# Shaping a helical minibinder against barstar

The starting design is an 82-residue helical minibinder that lays its first and third helices against barstar, the bacterial inhibitor of the ribonuclease barnase. All structures and binding effects described here are computed predictions, and experiments might show something different.

Target sequence: MTLLDECIEVLGADTEIFTDSEKEKILDTFKSFFSFTEWGRIDWDKVSKKEDVNTVNDITAYLEKCYENFNTVVYVIWDEGTLPIIKTDLKKVLECIDDVTAVSFDTWIFSPSSGYVIEIYHEGEVLVGIR

Starting binder sequence: MSILTLSGRSRERFEAFFKWIIKNLKEILKDEPDSLKLVEEMEKDREVFNKVFYLAKKDSSTDEEYLKAMKKIVEEIVKEKQ

On helix 1, the binder's Leu6 sits among the target's Val56, Ile59, Ile97 and Val126, while Arg13 hydrogen bonds to the target backbone. The binder's Phe14, Phe17, Phe53 and Tyr66 gather around the target's Phe105. From helix 3, Lys51 and Tyr54 lean on the target's Trp39, and Arg46 and Lys57 pair with acidic target side chains.

Each new design is made from, and compared with, the best so far, called the incumbent.

## Charged and polar contacts

The first design, R13K/R46Y/K57F, is predicted to bind far more weakly. In the incumbent, Arg13 bonds to the backbone of the target's Ala102 and Val103, Arg46 forms a salt bridge with its Glu123, and Lys57 pairs with its Asp79 and Asp106. Lysine offers fewer hydrogen bond donors than arginine, and the aromatic replacements carry no charge. The variant cannot be placed reliably on the target, so its contacts are unknown, and no one mutation can be blamed.

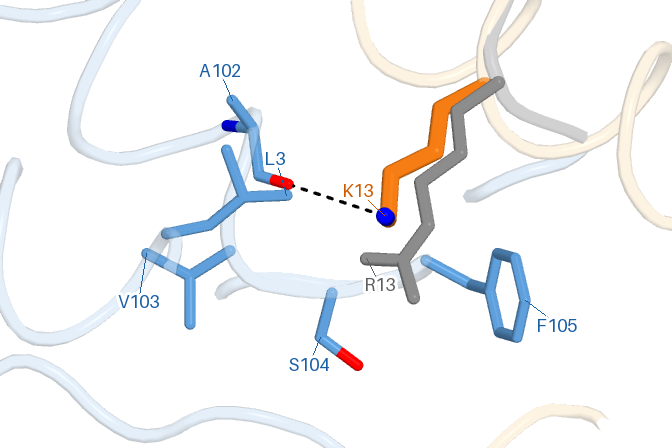
R13K is shown near the target's Ala102, Val103, Ser104 and Phe105, with the old side chain gray, the new one orange and target residues blue. Each close-up shows one of several predicted models, with close polar atoms joined by dashes; only those that persist from model to model count as bonds in the text.

R9Y leaves predicted binding about the same. The binder's Arg9 only grazes the target's Asp98 and Thr101, whereas tyrosine rests against its Ala102. Elsewhere, Lys57 gains a backbone hydrogen bond with the target's Gly81. These additions bring no clear advantage, and the starting design remains the incumbent.

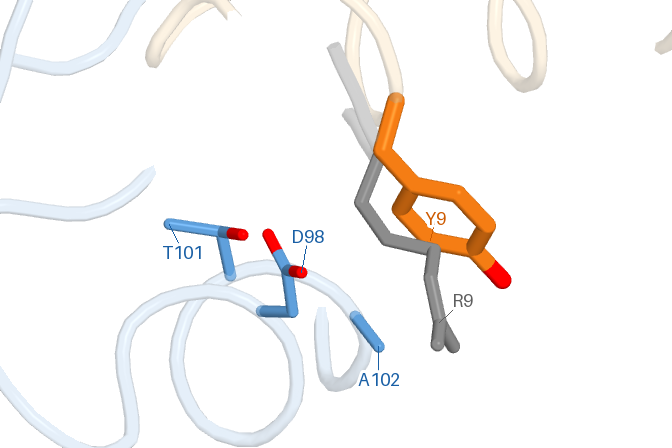
R9Y is shown beside the target's Asp98, Thr101 and Ala102.

R46P is likewise predicted to be neutral and is not kept. Proline gives up the salt bridge to the target's Glu123, but the binder's Glu15 no longer lies near that like charge, and Lys51 gains a salt bridge with the target's Glu38. These adjustments may compensate. Even though proline usually strains a helix, the arginine appears replaceable here.

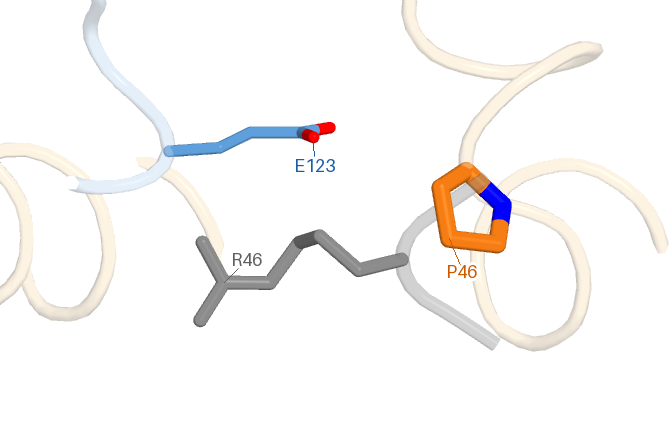
R46P is shown with the target's Glu123.

M1S/N50D/K58Q is predicted to stabilize the complex and becomes the incumbent. Asn50 hydrogen bonds to the target's His122 and Glu123; aspartate keeps only the His122 bond and puts a negative charge near Glu123. Gln58 brushes the target's Gly81 and Thr82, where lysine has no steady contact, and binder position 1 stays uninvolved.

Helix 1 also adjusts: Ser7 bonds to the target's Asn54, and Leu6 trades contact with Asn54, Thr55 and Val56 for Ile120. Since neighboring acids would normally repel, the contacts do not readily explain the gain, and the mutations must be credited as a set.

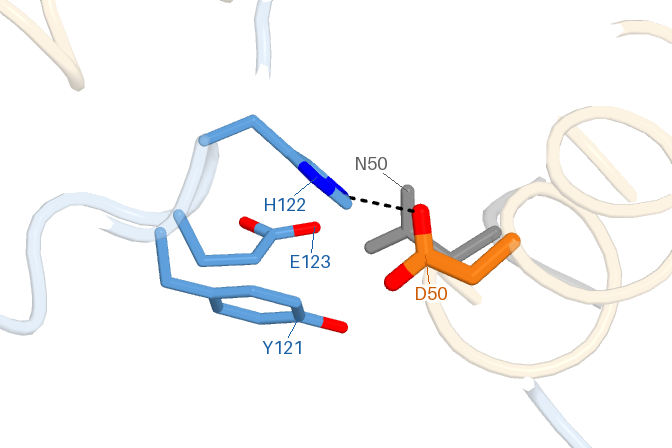
N50D is shown alongside the target's Tyr121, His122 and Glu123.

R9D/F14E/R46E brings a large predicted loss, with no dependable binding arrangement. In the new incumbent, Arg9 and Arg46 pair with the target's Asp98 and Glu123, and Phe14 lies against its Phe105 and His122. The mutations plausibly turn attraction into repulsion while placing a carboxylate, which is costly to remove from water, in an aromatic cluster.

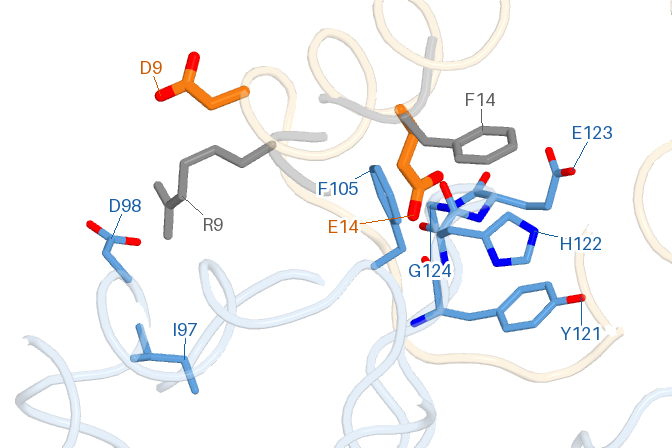
F14E and R9D are laid onto the earlier design's pose, near the target's Asp98, Phe105, His122 and Glu123.

## Helix 1 and the hydrophobic patch

L6Y/R13Y/D50Y is predicted to destabilize the complex greatly. The binder shifts, and Tyr6 holds none of leucine's contacts with the target's Asn54, Ile97, Ile120 and Val126. Tyr13 still touches the target's Phe105 but loses arginine's hydrogen bonds to the nearby backbone. Tyr50 actually adds contacts, meeting the target's Trp39 and bonding to Glu123 as well as His122. The losses along helix 1 probably outweigh these additions.

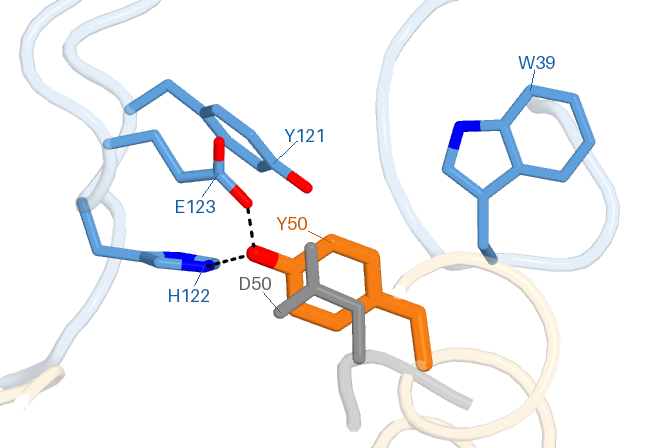
D50Y is shown among the target's Trp39, Tyr121, His122 and Glu123.

With S7V/F53H/K57A, predicted binding hardly changes, and the incumbent stays. Val7 exchanges serine's hydrogen bond to the target's Asn54 for nonpolar contact with its Gly124 and Val126. His53 largely loses phenylalanine's contact with the target's Phe105 and His122. Ala57 drops the salt bridges to the target's Asp79 and Asp106 but keeps the backbone bond to Gly81, which needs no side chain. Phe53 and Lys57 thus seem dispensable in this combination, although gains and losses may be cancelling.

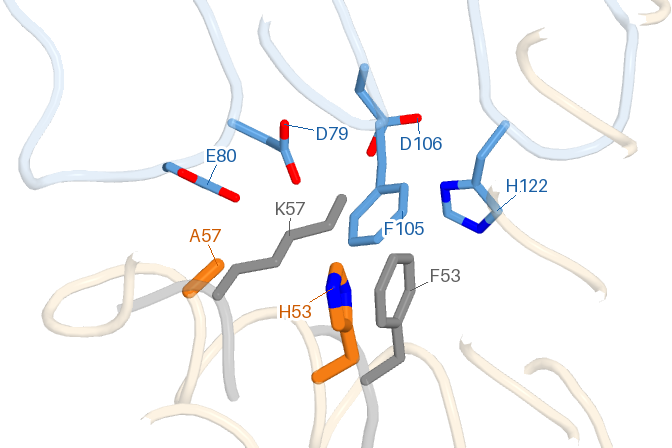
K57A and F53H are shown with the target's Asp79, Glu80, Phe105, Asp106 and His122.

L6A/R11L/Q58E also gives neither a predicted gain nor a loss, and is set aside. Of leucine's target partners, the small Ala6 reaches only Ile97. Leu11 rests on the target's Glu123 as arginine does, and Glu58 is as peripheral as glutamine. Despite its extensive contacts, Leu6 can apparently be trimmed in this setting.

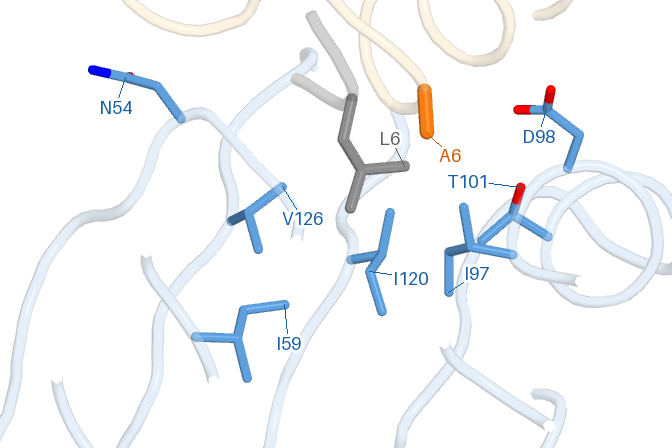
L6A is shown near the target's Asn54, Ile59, Ile97, Ile120 and Val126.

The single mutation S7G is predicted to bind more tightly and joins M1S/N50D/K58Q in the incumbent. Serine's hydrogen bond to the target's Asn54 disappears, and glycine only skims Asn54, Gly124 and Val126. No new contact accounts for the gain. One possibility is that removing the side chain lets the start of the helix settle more comfortably, a freedom that the earlier valine would not offer.

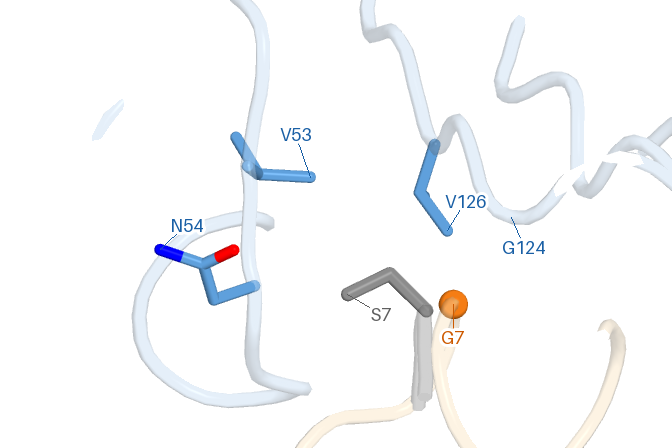
S7G is shown beside the target's Val53, Asn54, Gly124 and Val126.

L29F makes no appreciable difference to predicted binding and is not carried forward. This position lies much farther along helix 1, where neither leucine nor phenylalanine steadily touches the target.

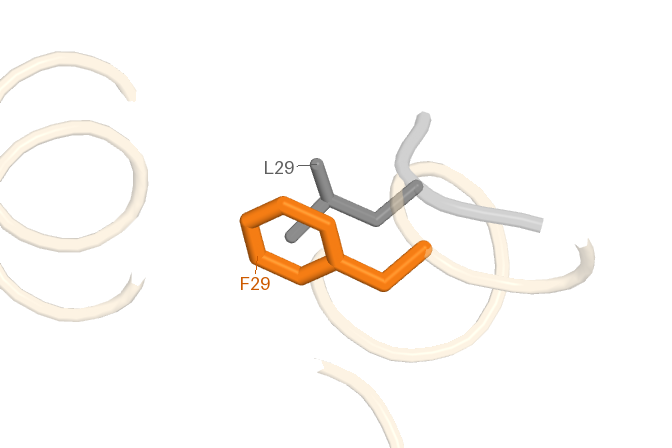
L29F is shown with no target residue close enough to draw.

## The aromatic surfaces and their rim

K51R is predicted to bind about as tightly as the incumbent, which is retained. Both side chains lie against the target's Trp39. Each has a hydrocarbon stem and a positive tip, so they probably meet the indole ring in similar ways.

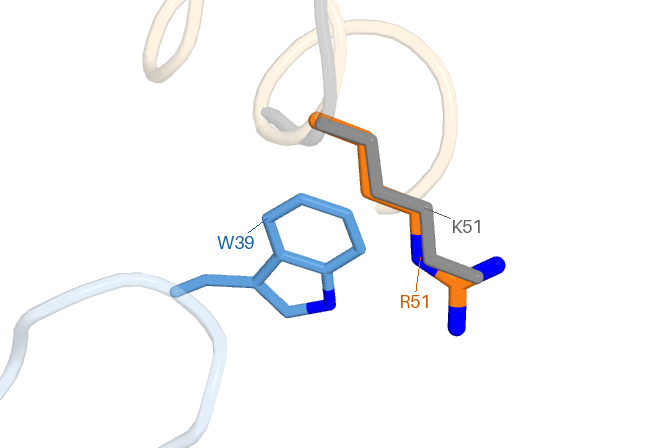
K51R is shown next to the target's Trp39.

A large predicted loss follows from F14R/Y54F/D59E. Arg14 keeps contact with the target's His122 and gains a salt bridge to Glu123, but leaves Phe105. Phe54 preserves tyrosine's contacts with the target's Trp39 and Gly40, while Glu59, like aspartate, scarcely reaches its Thr82. Losing the ring at position 14 is the likeliest cause, though it is not isolated, and the added salt bridge does not rescue the design.

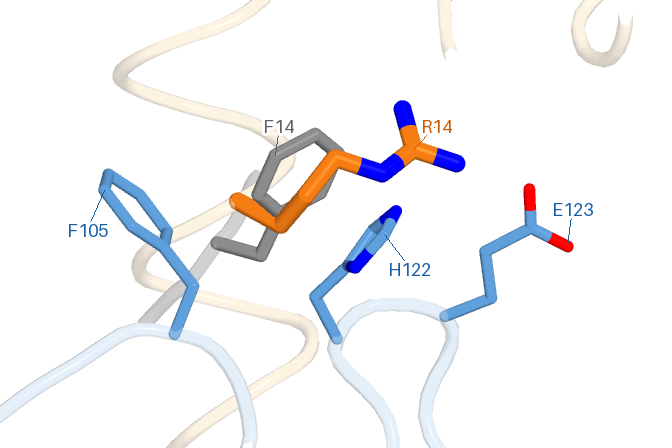
F14R is shown with the target's Phe105, His122 and Glu123.

Y54E alone is predicted to destabilize the complex. Glutamate still touches the target's Trp39 and Gly40, but it replaces a broad ring with a negative charge close to the target's Asp79. Repulsion and poorer coverage of the tryptophan could both contribute. Keeping the same neighbors does not ensure equally favorable chemistry.

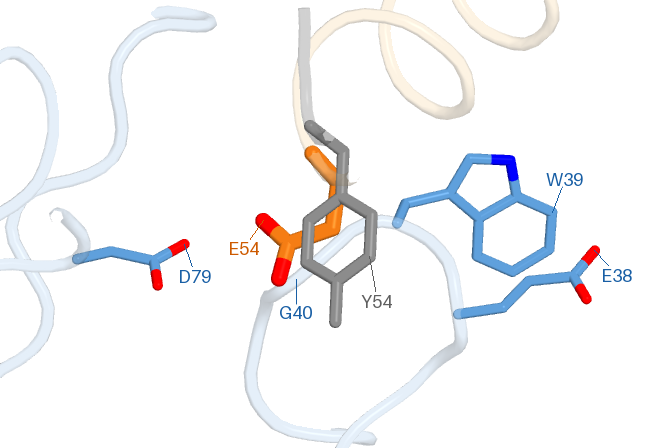
Y54E is shown near the target's Glu38, Trp39, Gly40 and Asp79.

The design carrying R11Y/S60H/S61L is predicted to bind much more weakly. Tyr11 retains arginine's contacts with the target's Glu123 and Gly124, though without a positive charge. In the loop after helix 3, Leu61 loses serine's hydrogen bond to the target's Thr82, while His60 picks one up with the same residue. These modest exchanges do not explain the size of the loss.

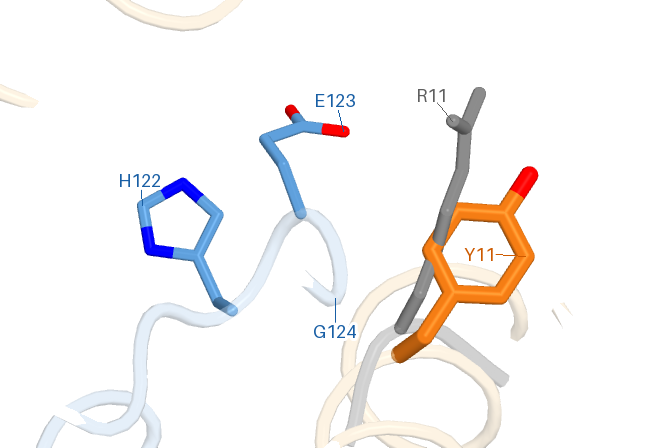
R11Y is shown beside the target's His122, Glu123 and Gly124.

L6V/F14I/F17L is predicted to destabilize the complex severely, leaving the binder's placement uncertain. In the incumbent, Leu6 meets the target's hydrophobic patch, and Phe14 and Phe17 both touch its Phe105. The replacements are nonpolar but smaller, and valine and isoleucine branch close to the backbone. Since an earlier design tolerates alanine at position 6, the missing rings are the stronger suspects, suggesting that shape matters as well as hydrophobicity.

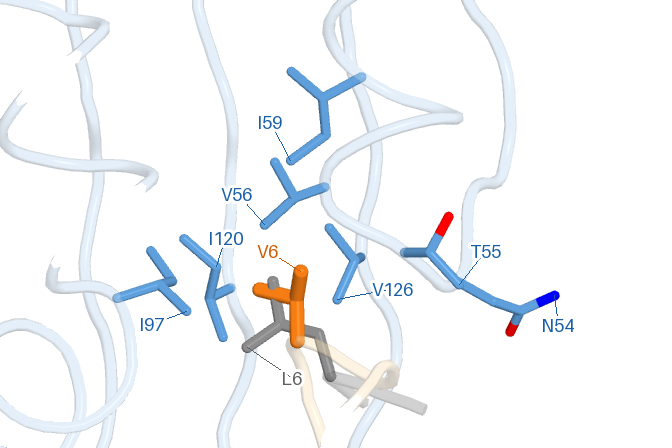
L6V is shown with the target's Asn54, Val56, Ile59, Ile97, Ile120 and Val126.

For L6I/R9M/K51I, the result is a predicted loss. Ile6 keeps the backbone bond to the target's Asn54 and reaches Thr55, Val56 and Ile59, but leaves Ile97. Met9 touches the target's Asp98 without arginine's salt bridge, and Ile51 only just reaches its Trp39. Any of these changes could contribute. The earlier tolerance of R9Y says little here, because the starting design has no Asp98 salt bridge to lose.

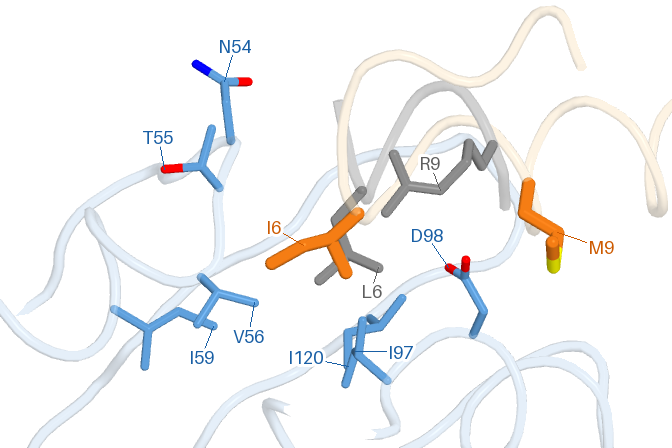
L6I and R9M are shown near the target's Asn54, Val56, Ile59, Ile97, Asp98 and Ile120.

F17Y/R46M/Q58L is predicted to bind far more weakly. Tyr17 still meets the target's Phe105, Met46 touches its Glu123 without a salt bridge, and Leu58 remains at the margin near its Thr82. Because R46P loses the same bridge at no evident cost, the new hydroxyl at position 17 may be poorly accommodated in the aromatic cluster. The contacts alone do not settle the cause.

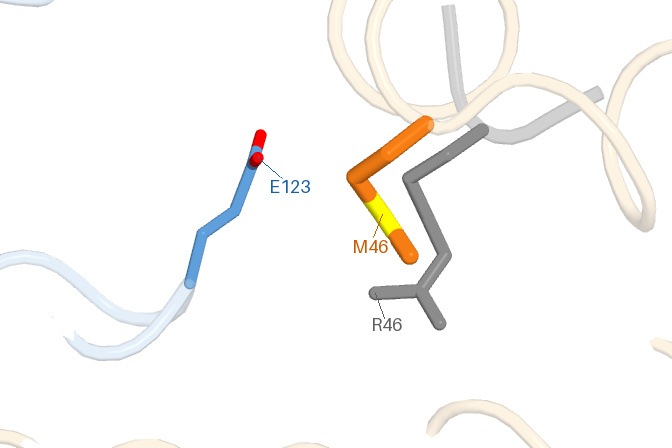
R46M is shown beside the target's Glu123.

K51E leaves the complex's predicted stability essentially unchanged and is not adopted. Glutamate rests against the target's Trp39, as lysine and arginine do. Tolerance of either charge suggests that this contact depends more on the side chain's stem than on its tip.

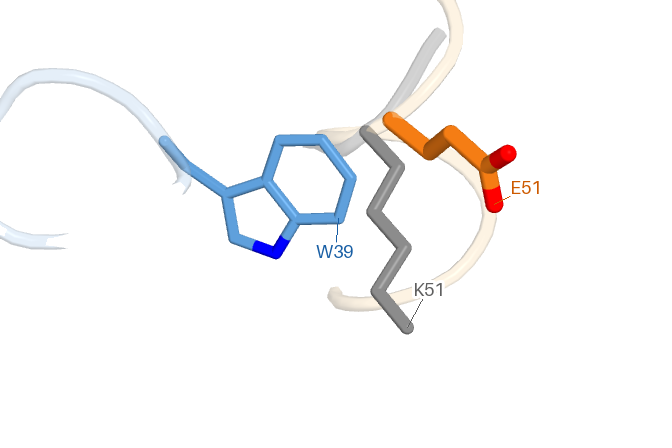
K51E is shown with the target's Trp39.

## The interface as a whole

The best design overall carries M1S/S7G/N50D/K58Q and is predicted to bind far more tightly than the starting design, with a confidently modelled interface.

Final binder sequence: SSILTLGGRSRERFEAFFKWIIKNLKEILKDEPDSLKLVEEMEKDREVFDKVFYLAKQDSSTDEEYLKAMKKIVEEIVKEKQ

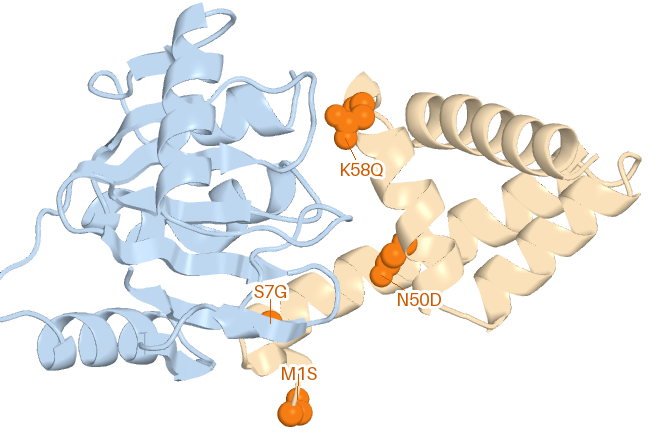
The final complex is shown with the target pale blue, the binder pale orange and the side chains that differ from the start as orange spheres.

The predictions favor a binder that keeps Phe14 and Phe17 against the target's Phe105, with Arg13 hydrogen bonding to the nearby target backbone. Every design altering one of these suffers a large predicted loss, although always alongside other mutations. Single mutations give firmer evidence for glycine over serine at binder position 7, and for tyrosine over glutamate at position 54, beside the target's Trp39.

Leucine suits binder position 6, with alanine tolerated in one combination. Asp50, bonded to the target's His122, is favored as part of a set with Ser1 and Gln58. Binder position 51 accepts long side chains of either charge, and the salt bridges from positions 46 and 57 can be spared in some settings.

The predictions disfavor combinations that put acids at binder positions 9 and 46, opposite the target's Asp98 and Glu123, or tyrosines at positions 6 and 13. Most consistently, they disfavor designs that replace Phe14 or Phe17 with charged, more polar or smaller aliphatic side chains.